# Fitting an antibody to the aromatic face of CspA

Cold shock-like protein CspA offers a binder an awkward surface: exposed aromatic rings interspersed with lysines. An antibody Fv must cover the greasy rings while leaving the charges either solvated or paired. The structures here are computed, and each binding outcome is a prediction from a modelled interface, not a measurement.

Target: MASGIVKWFNDAKGFGFIKPDDGEEELFAHFSAIQMSGFKTLKEGQRVVFEIVQGPKGKQATNIQDANQ

Starting design: VH: EVQLVESGGGLVQPGGSLRLSCAASGFIFSLSEMNWVRQAPGKGLEWVGEIRPKEDVGTTHYAESVKGRFTISRDDSKNSLYLQMNSLKTEDTAVYYCARLTPEFILEYLWLSTENPWGQGTTVTVSS VL: DIVMTQTPLSLSVTPGQPASISCKSSQSSSEGYFKLFLNWVLQKPGQSPQRLIYEASNRDSGVPDRFSGSGSGTDFTLKISRVEAEDVGVYYCMQTETPTTFGQGTKLEIK

Folding the sequences together gives this model.
């Protein structure tokens, strides 16, 4: 389980990027990877925990949860 | 093959209502955000609004010019997108297109079809 | 809303000659992401729009290599190295952040 800060999230398109605490590569974050019910969103500056997966376009975050829950 | 087919256009008087449909095939409609775009006679393209997948509550966003009058909805079981147009004005006269305008990089991250088709359009005429 | 401004609005080009269309946005997204949303779309006479360029510089499938896109920040350009008769139509730049907005269009004609 890795951690980081949400850099940016576009609610209209349902995606954004996370800056991991350890590592340089920003992680793609899609709303479908967010562990919550209802409107799945993240906010700039939100601290999150997640798993990192290497995809065809680059690294992305999965199983994304709010670190302060 | 990806296809989008609009229908439901016609002639309507100012203040009237009309419902447009868009039948989609050839891609995973239920995971796709969908858009309506219009083009008035002799004019450029204008975005009308979008709807997110129902997995993400189906949130909608609208151009200011149609907000409060138009409603976008979807039926994923029928692979269909709808535009309910109320309180129509002569300025709403246009060809209406449905489209998937998802940025290519998002589709690539998600292993989705990268075709981004436009439909053929359906014509709405609002006049007295 | 992001305003997309195209210049020129009309071009008349001798076949075989180059063409260049400029698109400028009223603002750019932070962190350099704006070009990922920047597309060029062609509408041929009597047809629906179709995408030519995505992410500012990538040609869509089946688009001839005489078409090229470039730019960053707020300034983007579409170039056609040698215009052919089949290239006539109206060219739009389009950004797909919400709300999606289009340039005014550039009509390309053969003289």
């Amino acid at each position: 389980m890795a951690s980081g800060i949400v850099k940016w999230f576009n609610d209209a398109k349902g995606f954004g990027f996370i800056k991991p605490d350890d590592g340089e590569e920003e992680l793609f974050a899609h709303f479908s990877a967010i562990q919550m019910s209802g409107f799945k969103t993240l906010k700039e500056g939100q601290r999150v925990v997640f798993e990192i997966v290497q995809g065809p376009k680059g690294k992305q975050a999965t199983n994304i949860q709010d670190a302060n829950q | 093959e990806v296809q989008l087919v609009e229908s439901g256009g016609g002639l309507v008087q100012p203040g009237g209502s009309l419902r447009l449909s868009c039948a989609a095939s050839g891609f995973i409609f239920s995971l796709s955000e969908m858009n309506w775009v219009r083009q008035a006679p002799g004019k450029g393209l204008e975005w009308v609004g979008e709807i997110r997948p129902k997995e993400d509550v189906g949130t909608t966003h609208y151009a200011e010019s149609v907000k409060g009058r138009f409603t976008i909805s979807r039926d994923d079981s029928k692979n269909s997108l709808y535009l309910q147009m109320n309180s129509l004005k002569t300025e709403d006269t246009a060809v209406y297109y449905c489209a998937r305008l998802t940025p290519e990089f998002i589709l690539e991250y998600l292993w989705l079809s990268t075709e981004n088709p436009w439909g053929q359009g359906t014509t709405v005429t609002v006049s007295s | 809303d992001i305003v997309m401004t195209q210049t020129p609005l009309s071009l008349s080009v001798t076949p075989g000659q180059p063409a260049s269309i400029s698109c400028k946005s009223s603002q750019s997204s932070s962190e350099g992401y704006f070009k990922l949303f920047l597309n060029w779309v062609l509408q041929k006479p009597g047809q629906s729009p179709q995408r030519l360029i995505y992410e500012a510089s990538n040609r869509d499938s089946g688009v001839p290599d005489r078409f090229s896109g470039s730019g960053s920040g707020t300034d983007f350009t579409l170039k056609i190295s040698r215009v052919e008769a089949e290239d006539v139509g109206v060219y739009y730049c389009m950004q797909t952040e919400t709300p999606t907005t289009f340039g005014q269009g550039t009509k390309l004609e053969i003289k």

Numbering is sequential along each chain. Each trial alters the working design, the best so far.

## Trial 1

The heavy-chain R52→Q + Y109→F variant is expected to bind on par with the starting design, which stays. Heavy-chain Q52 still hydrogen-bonds to the target backbone but leaves target F39. Heavy-chain F109 keeps its ring against target F28, K57 and G58, suggesting that the hydroxyl is dispensable here.

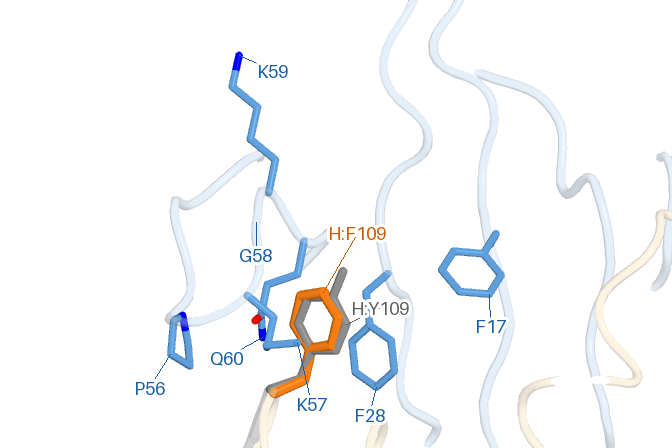
Heavy-chain Y109→F beside target F28, K57 and Q60, with the old side chain gray, the new orange and target residues blue. These views use one predicted model apiece and draw its polar contacts as dashes; the text goes by what most predictions agree on, which may be fewer bonds.

## Trial 2

Heavy-chain E108→L + light-chain T96→L gives predicted affinity parity, and neither is kept. Heavy-chain L108 still touches target K57 but cannot form a salt bridge. Light-chain position 96 bonds to target K13 through its backbone, which leucine preserves.

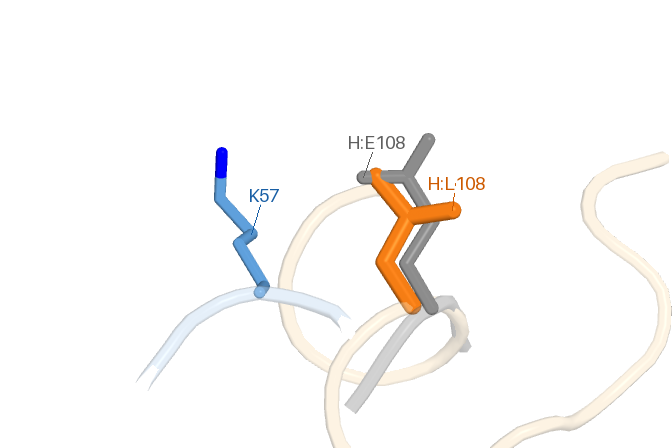
Heavy-chain E108→L beside target K57.

## Trial 3

With heavy-chain E50→D + L110→F, the modelled complex seems just as tightly bound, so the working design stands. The shorter aspartate loses the salt bridge to target K13, while phenylalanine meets target H30 as leucine did.

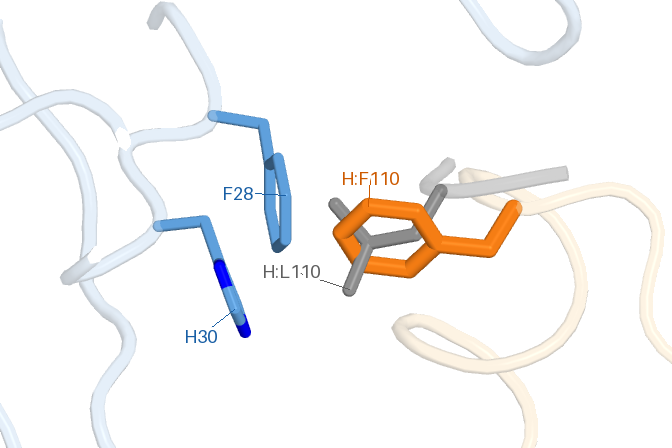
Heavy-chain L110→F near target F28 and H30.

## Trial 4

For heavy-chain E108→I + Y109→F + light-chain E31→K, predicted binding holds steady, and nothing carries forward. Heavy-chain I108 trades the salt bridge for nonpolar contact with target P56 and K57. The light-chain charge reversal switches partners from target K7 to E44 and adds contact with target W8, so gains may offset losses.

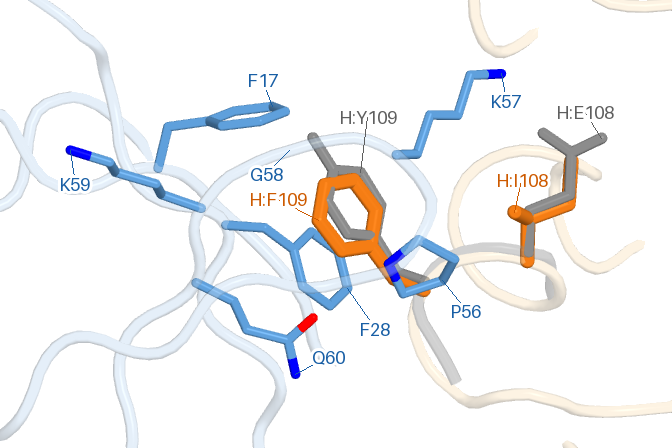
Heavy-chain E108→I + Y109→F near target F28, P56 and K57.

## Trial 5

The heavy-chain W111→G + light-chain S30→N variant is expected to bind more strongly and becomes the working design. Removing the indole sacrifices most contact with target G55 and P56, but heavy-chain Y109 gains a backbone hydrogen bond to target Q60. Glycine may let CDR-H3 settle better. Light-chain position 30 has no stable contact before or after, though its contribution cannot be excluded.

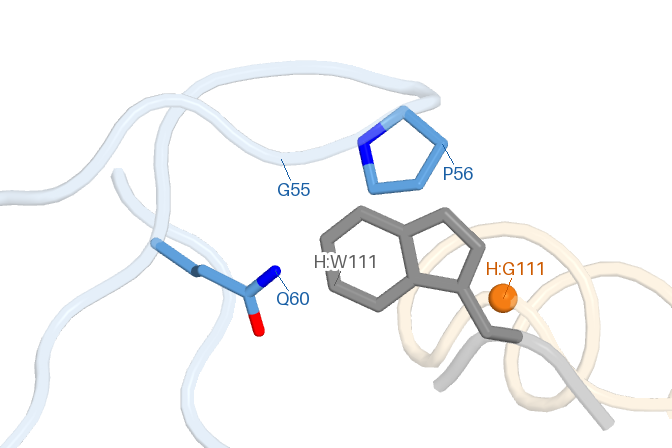
Heavy-chain W111→G near target G55, P56 and Q60.

## Trial 6

Heavy-chain Y109→V + L110→H + light-chain F37→V brings a large predicted affinity loss and is dropped. The original side chains cover much of the aromatic face, including target W8, F15, F17, F28 and H30. The variant cannot be placed reliably, so lost coverage is only a plausible explanation.

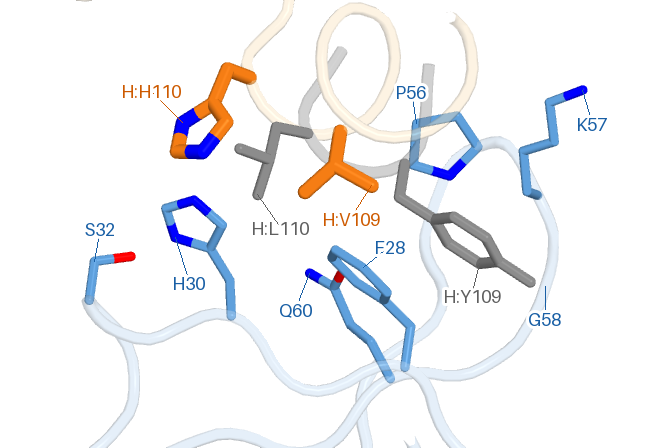
Heavy-chain Y109→V + L110→H with target F28, H30 and Q60.

## Trial 7

With heavy-chain V57→I + L101→E + Y109→D, the modelled complex seems more loosely bound, and the changes are discarded. Heavy-chain E101 gains a salt bridge to target K13, while heavy-chain I57 loses target G38. Aspartate hydrogen-bonds to target Q60 but abandons the tyrosine's contacts with target F17, F28, K57 and G58. A small charged group probably suits that patch poorly.

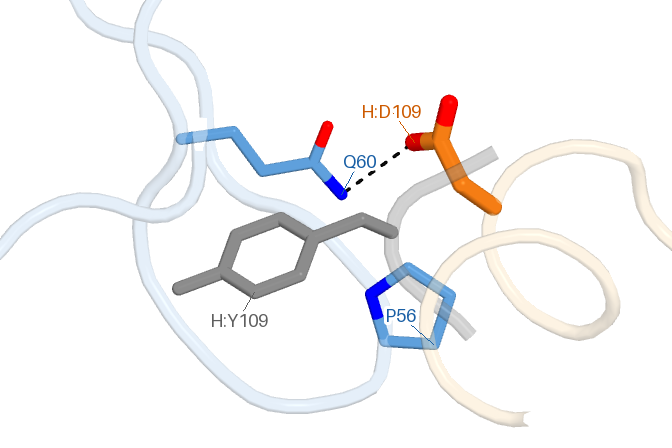
Heavy-chain Y109→D near target P56 and Q60, with the old binder overlaid on the new pose.

## Trial 8

For heavy-chain D56→W + light-chain G32→E + T98→V, predicted binding improves, and all three enter the working design. The CDR-H2 tryptophan leaves target F39 but spreads across F9, D11, G14, F31 and K40, hydrogen-bonding to the D11 backbone. Light-chain E32 pairs with target K7, despite lying near the like charge of target E26. Light-chain V98 stays against target A12. Broader burial and the new salt bridge could each help.

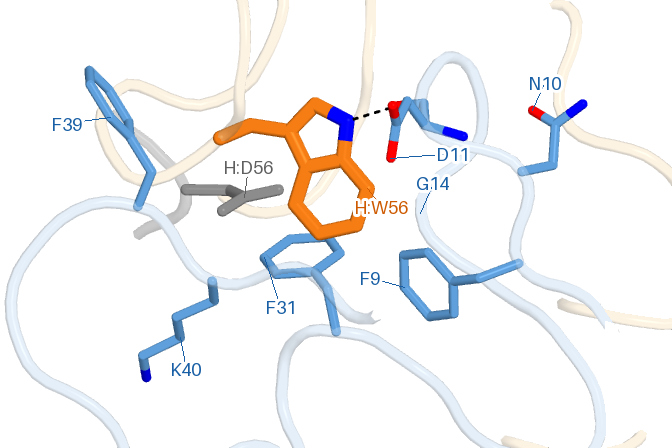
Heavy-chain D56→W among target F9, D11, F31, F39 and K40.

## Trial 9

The heavy-chain I106→W + light-chain E97→G variant is expected to bind more weakly and is set aside. Tryptophan keeps target F15 and F28 and adds H30, while light-chain position 97 remains peripheral. Light-chain Y33 loses its hydrogen bond to target K7, perhaps because added bulk or a looser CDR-L3 shifts the fit.

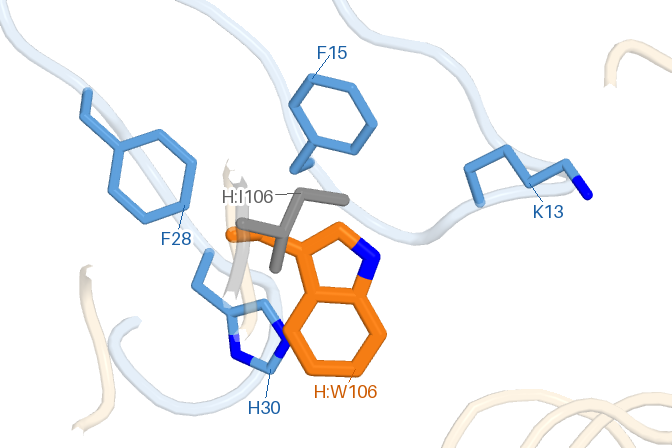
Heavy-chain I106→W near target F15, F28 and H30.

## Trial 10

Heavy-chain R52→K + light-chain Y33→W + L36→Y produces a large predicted affinity loss and is not kept. In CDR-L1, tryptophan gives up the tyrosine's hydrogen bonds to target K7 and E26 and its contact with W8. Both new rings reach target K57, suggesting that the enlarged loop sits differently. Heavy-chain K52 remains at target A12, adding a hydrogen bond to its backbone.

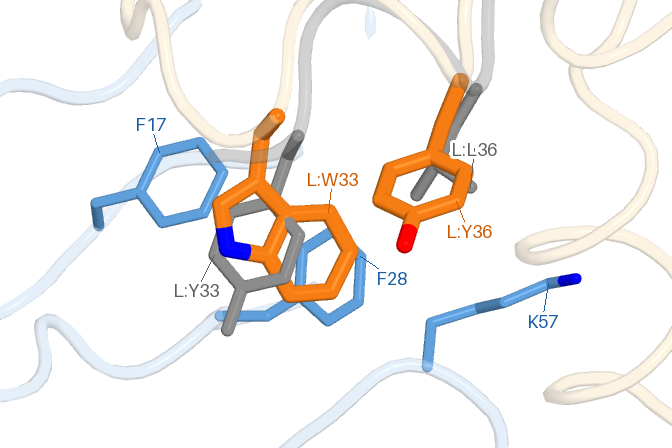
Light-chain Y33→W + L36→Y near target F17, F28 and K57, with the old binder overlaid on the new pose.

## Trial 11

With heavy-chain V57→I + P103→L + light-chain E97→R, the modelled complex seems looser, so the working design stays. Isoleucine engages target D11, F39 and T41, leucine adds target F15, and arginine only grazes target N10. Other binder residues lose contact with target K7, W8 and K13. These mixed shifts do not clearly explain the result.

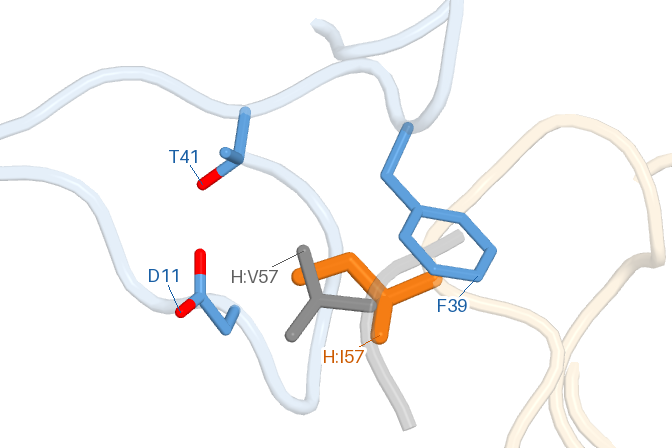
Heavy-chain V57→I near target D11, F39 and T41.

## Trial 12

For heavy-chain W56→D + F105→I + light-chain F37→L, predicted binding improves greatly, giving a new working design. The restored aspartate rests against target F31 and F39. Heavy-chain I105 keeps target F15 and F17 but releases F28 and K57, and light-chain L37 retains only target F15.

Meanwhile, heavy-chain V57, I106 and Y109 gain target G38, K13 and F17, respectively. Smaller side chains may let their neighbours seat better, though no single change can take the credit.

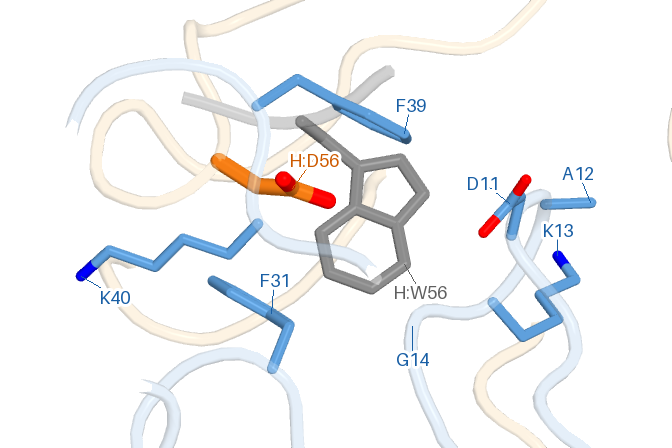
Heavy-chain W56→D near target D11, F31 and F39.

## Trial 13

The heavy-chain R52→Y + Y109→A variant is expected to bind far more weakly and is dropped. Alanine retains target F28 and the backbone bond to Q60 but cannot reach F17, K57 or G58. Heavy-chain Y52 loses the bond to target D11, and its CDR-H2 neighbours shed contacts with target F31, G38 and F39. Both loops probably suffer.

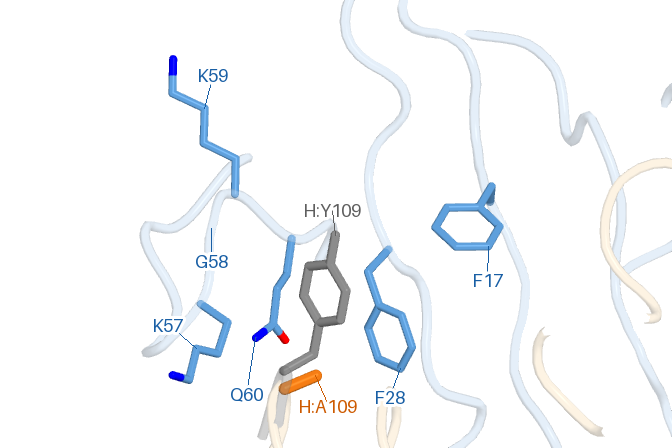
Heavy-chain Y109→A near target F17, F28 and Q60.

## Trial 14

Heavy-chain E50→G + L101→W + Y109→W gives a large predicted affinity loss and is discarded. Heavy-chain W109 keeps the tyrosine's partners, and the other changed positions hardly meet the target. However, heavy-chain I106 loses target K13 and F28, and heavy-chain E108 loses its salt bridge to target K57. The added bulk may distort CDR-H3.

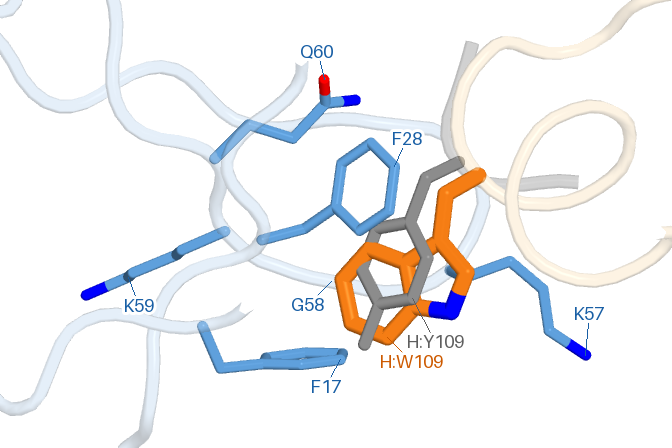
Heavy-chain Y109→W near target F17, F28 and K57.

## Trial 15

With heavy-chain E108→I + Y109→F, the modelled complex seems far more loosely bound, and the pair is rejected. The ring contacts persist, but the salt bridge to target K57 disappears. That alone is an incomplete explanation, because trials 2 and 4 tolerate its loss. Trial 4 includes this same pair, so its light-chain E31→K or the different working design may matter.

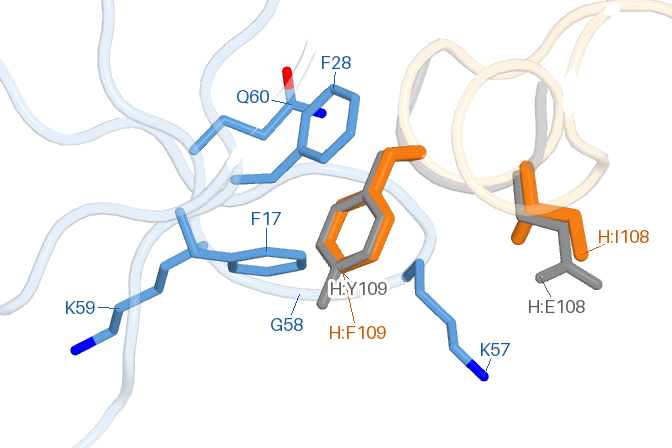
Heavy-chain E108→I + Y109→F near target F28, K57 and Q60.

## Trial 16

For heavy-chain E50→S + Y109→V + light-chain L37→E, predicted binding deteriorates sharply, and the working design stands. Valine loses target F17, K57 and G58 and the backbone bond to Q60. Light-chain E37 hydrogen-bonds to target N10 but places a charge against target F15, probably at a desolvation cost. Heavy-chain S50 makes no lasting contact.

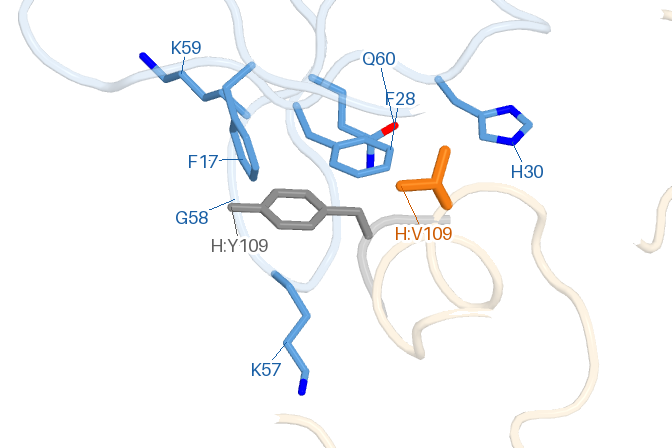
Heavy-chain Y109→V near target F17, F28 and Q60.

## What this target wants

The best design comes from trial 12 and is predicted to bind far better than the start, with a confidently modelled interface. It carries heavy-chain F105→I + W111→G and light-chain S30→N + G32→E + F37→L + T98→V.

Final design: VH: EVQLVESGGGLVQPGGSLRLSCAASGFIFSLSEMNWVRQAPGKGLEWVGEIRPKEDVGTTHYAESVKGRFTISRDDSKNSLYLQMNSLKTEDTAVYYCARLTPEIILEYLGLSTENPWGQGTTVTVSS VL: DIVMTQTPLSLSVTPGQPASISCKSSQSSNEEYFKLLLNWVLQKPGQSPQRLIYEASNRDSGVPDRFSGSGSGTDFTLKISRVEAEDVGVYYCMQTEVPTTFGQGTKLEIK

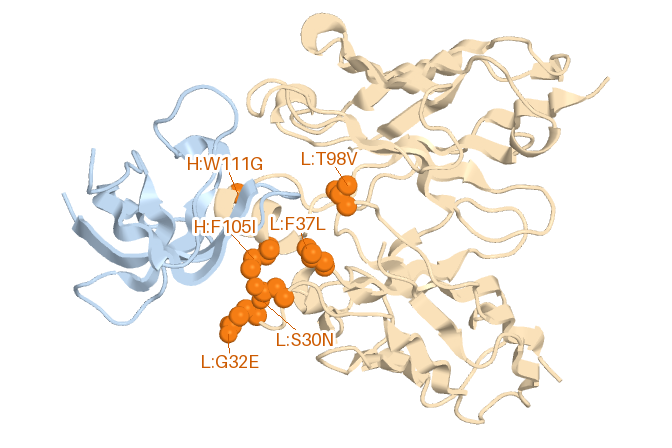
The final complex, with the target pale blue, the binder pale orange and side chains that differ from the start as orange spheres.

The predictions favor medium-sized aliphatic side chains over the target's aromatic strands. Heavy-chain I105, I106 and L110 and light-chain L36 and L37 together cover target W8, F15, F17, F28 and H30. They also favor tyrosine at heavy-chain 109, linking that face to the target's K57 loop, with glycine nearby at heavy-chain 111.

Around this core, the favored design pairs acids with lysines: heavy-chain E33 with target K13, heavy-chain E108 with target K57, and light-chain E32 with target K7. Heavy-chain R52 and light-chain Y33 supply hydrogen bonds, while CDR-H2 covers target F31 and F39.

The predictions argue against small or charged residues at heavy-chain 109, extra bulk in CDR-H3 or CDR-L1, and charge against target F15. These are inferences from combined changes, so judge each by how the whole interface settles: a side chain that touches more of the target need not improve predicted binding.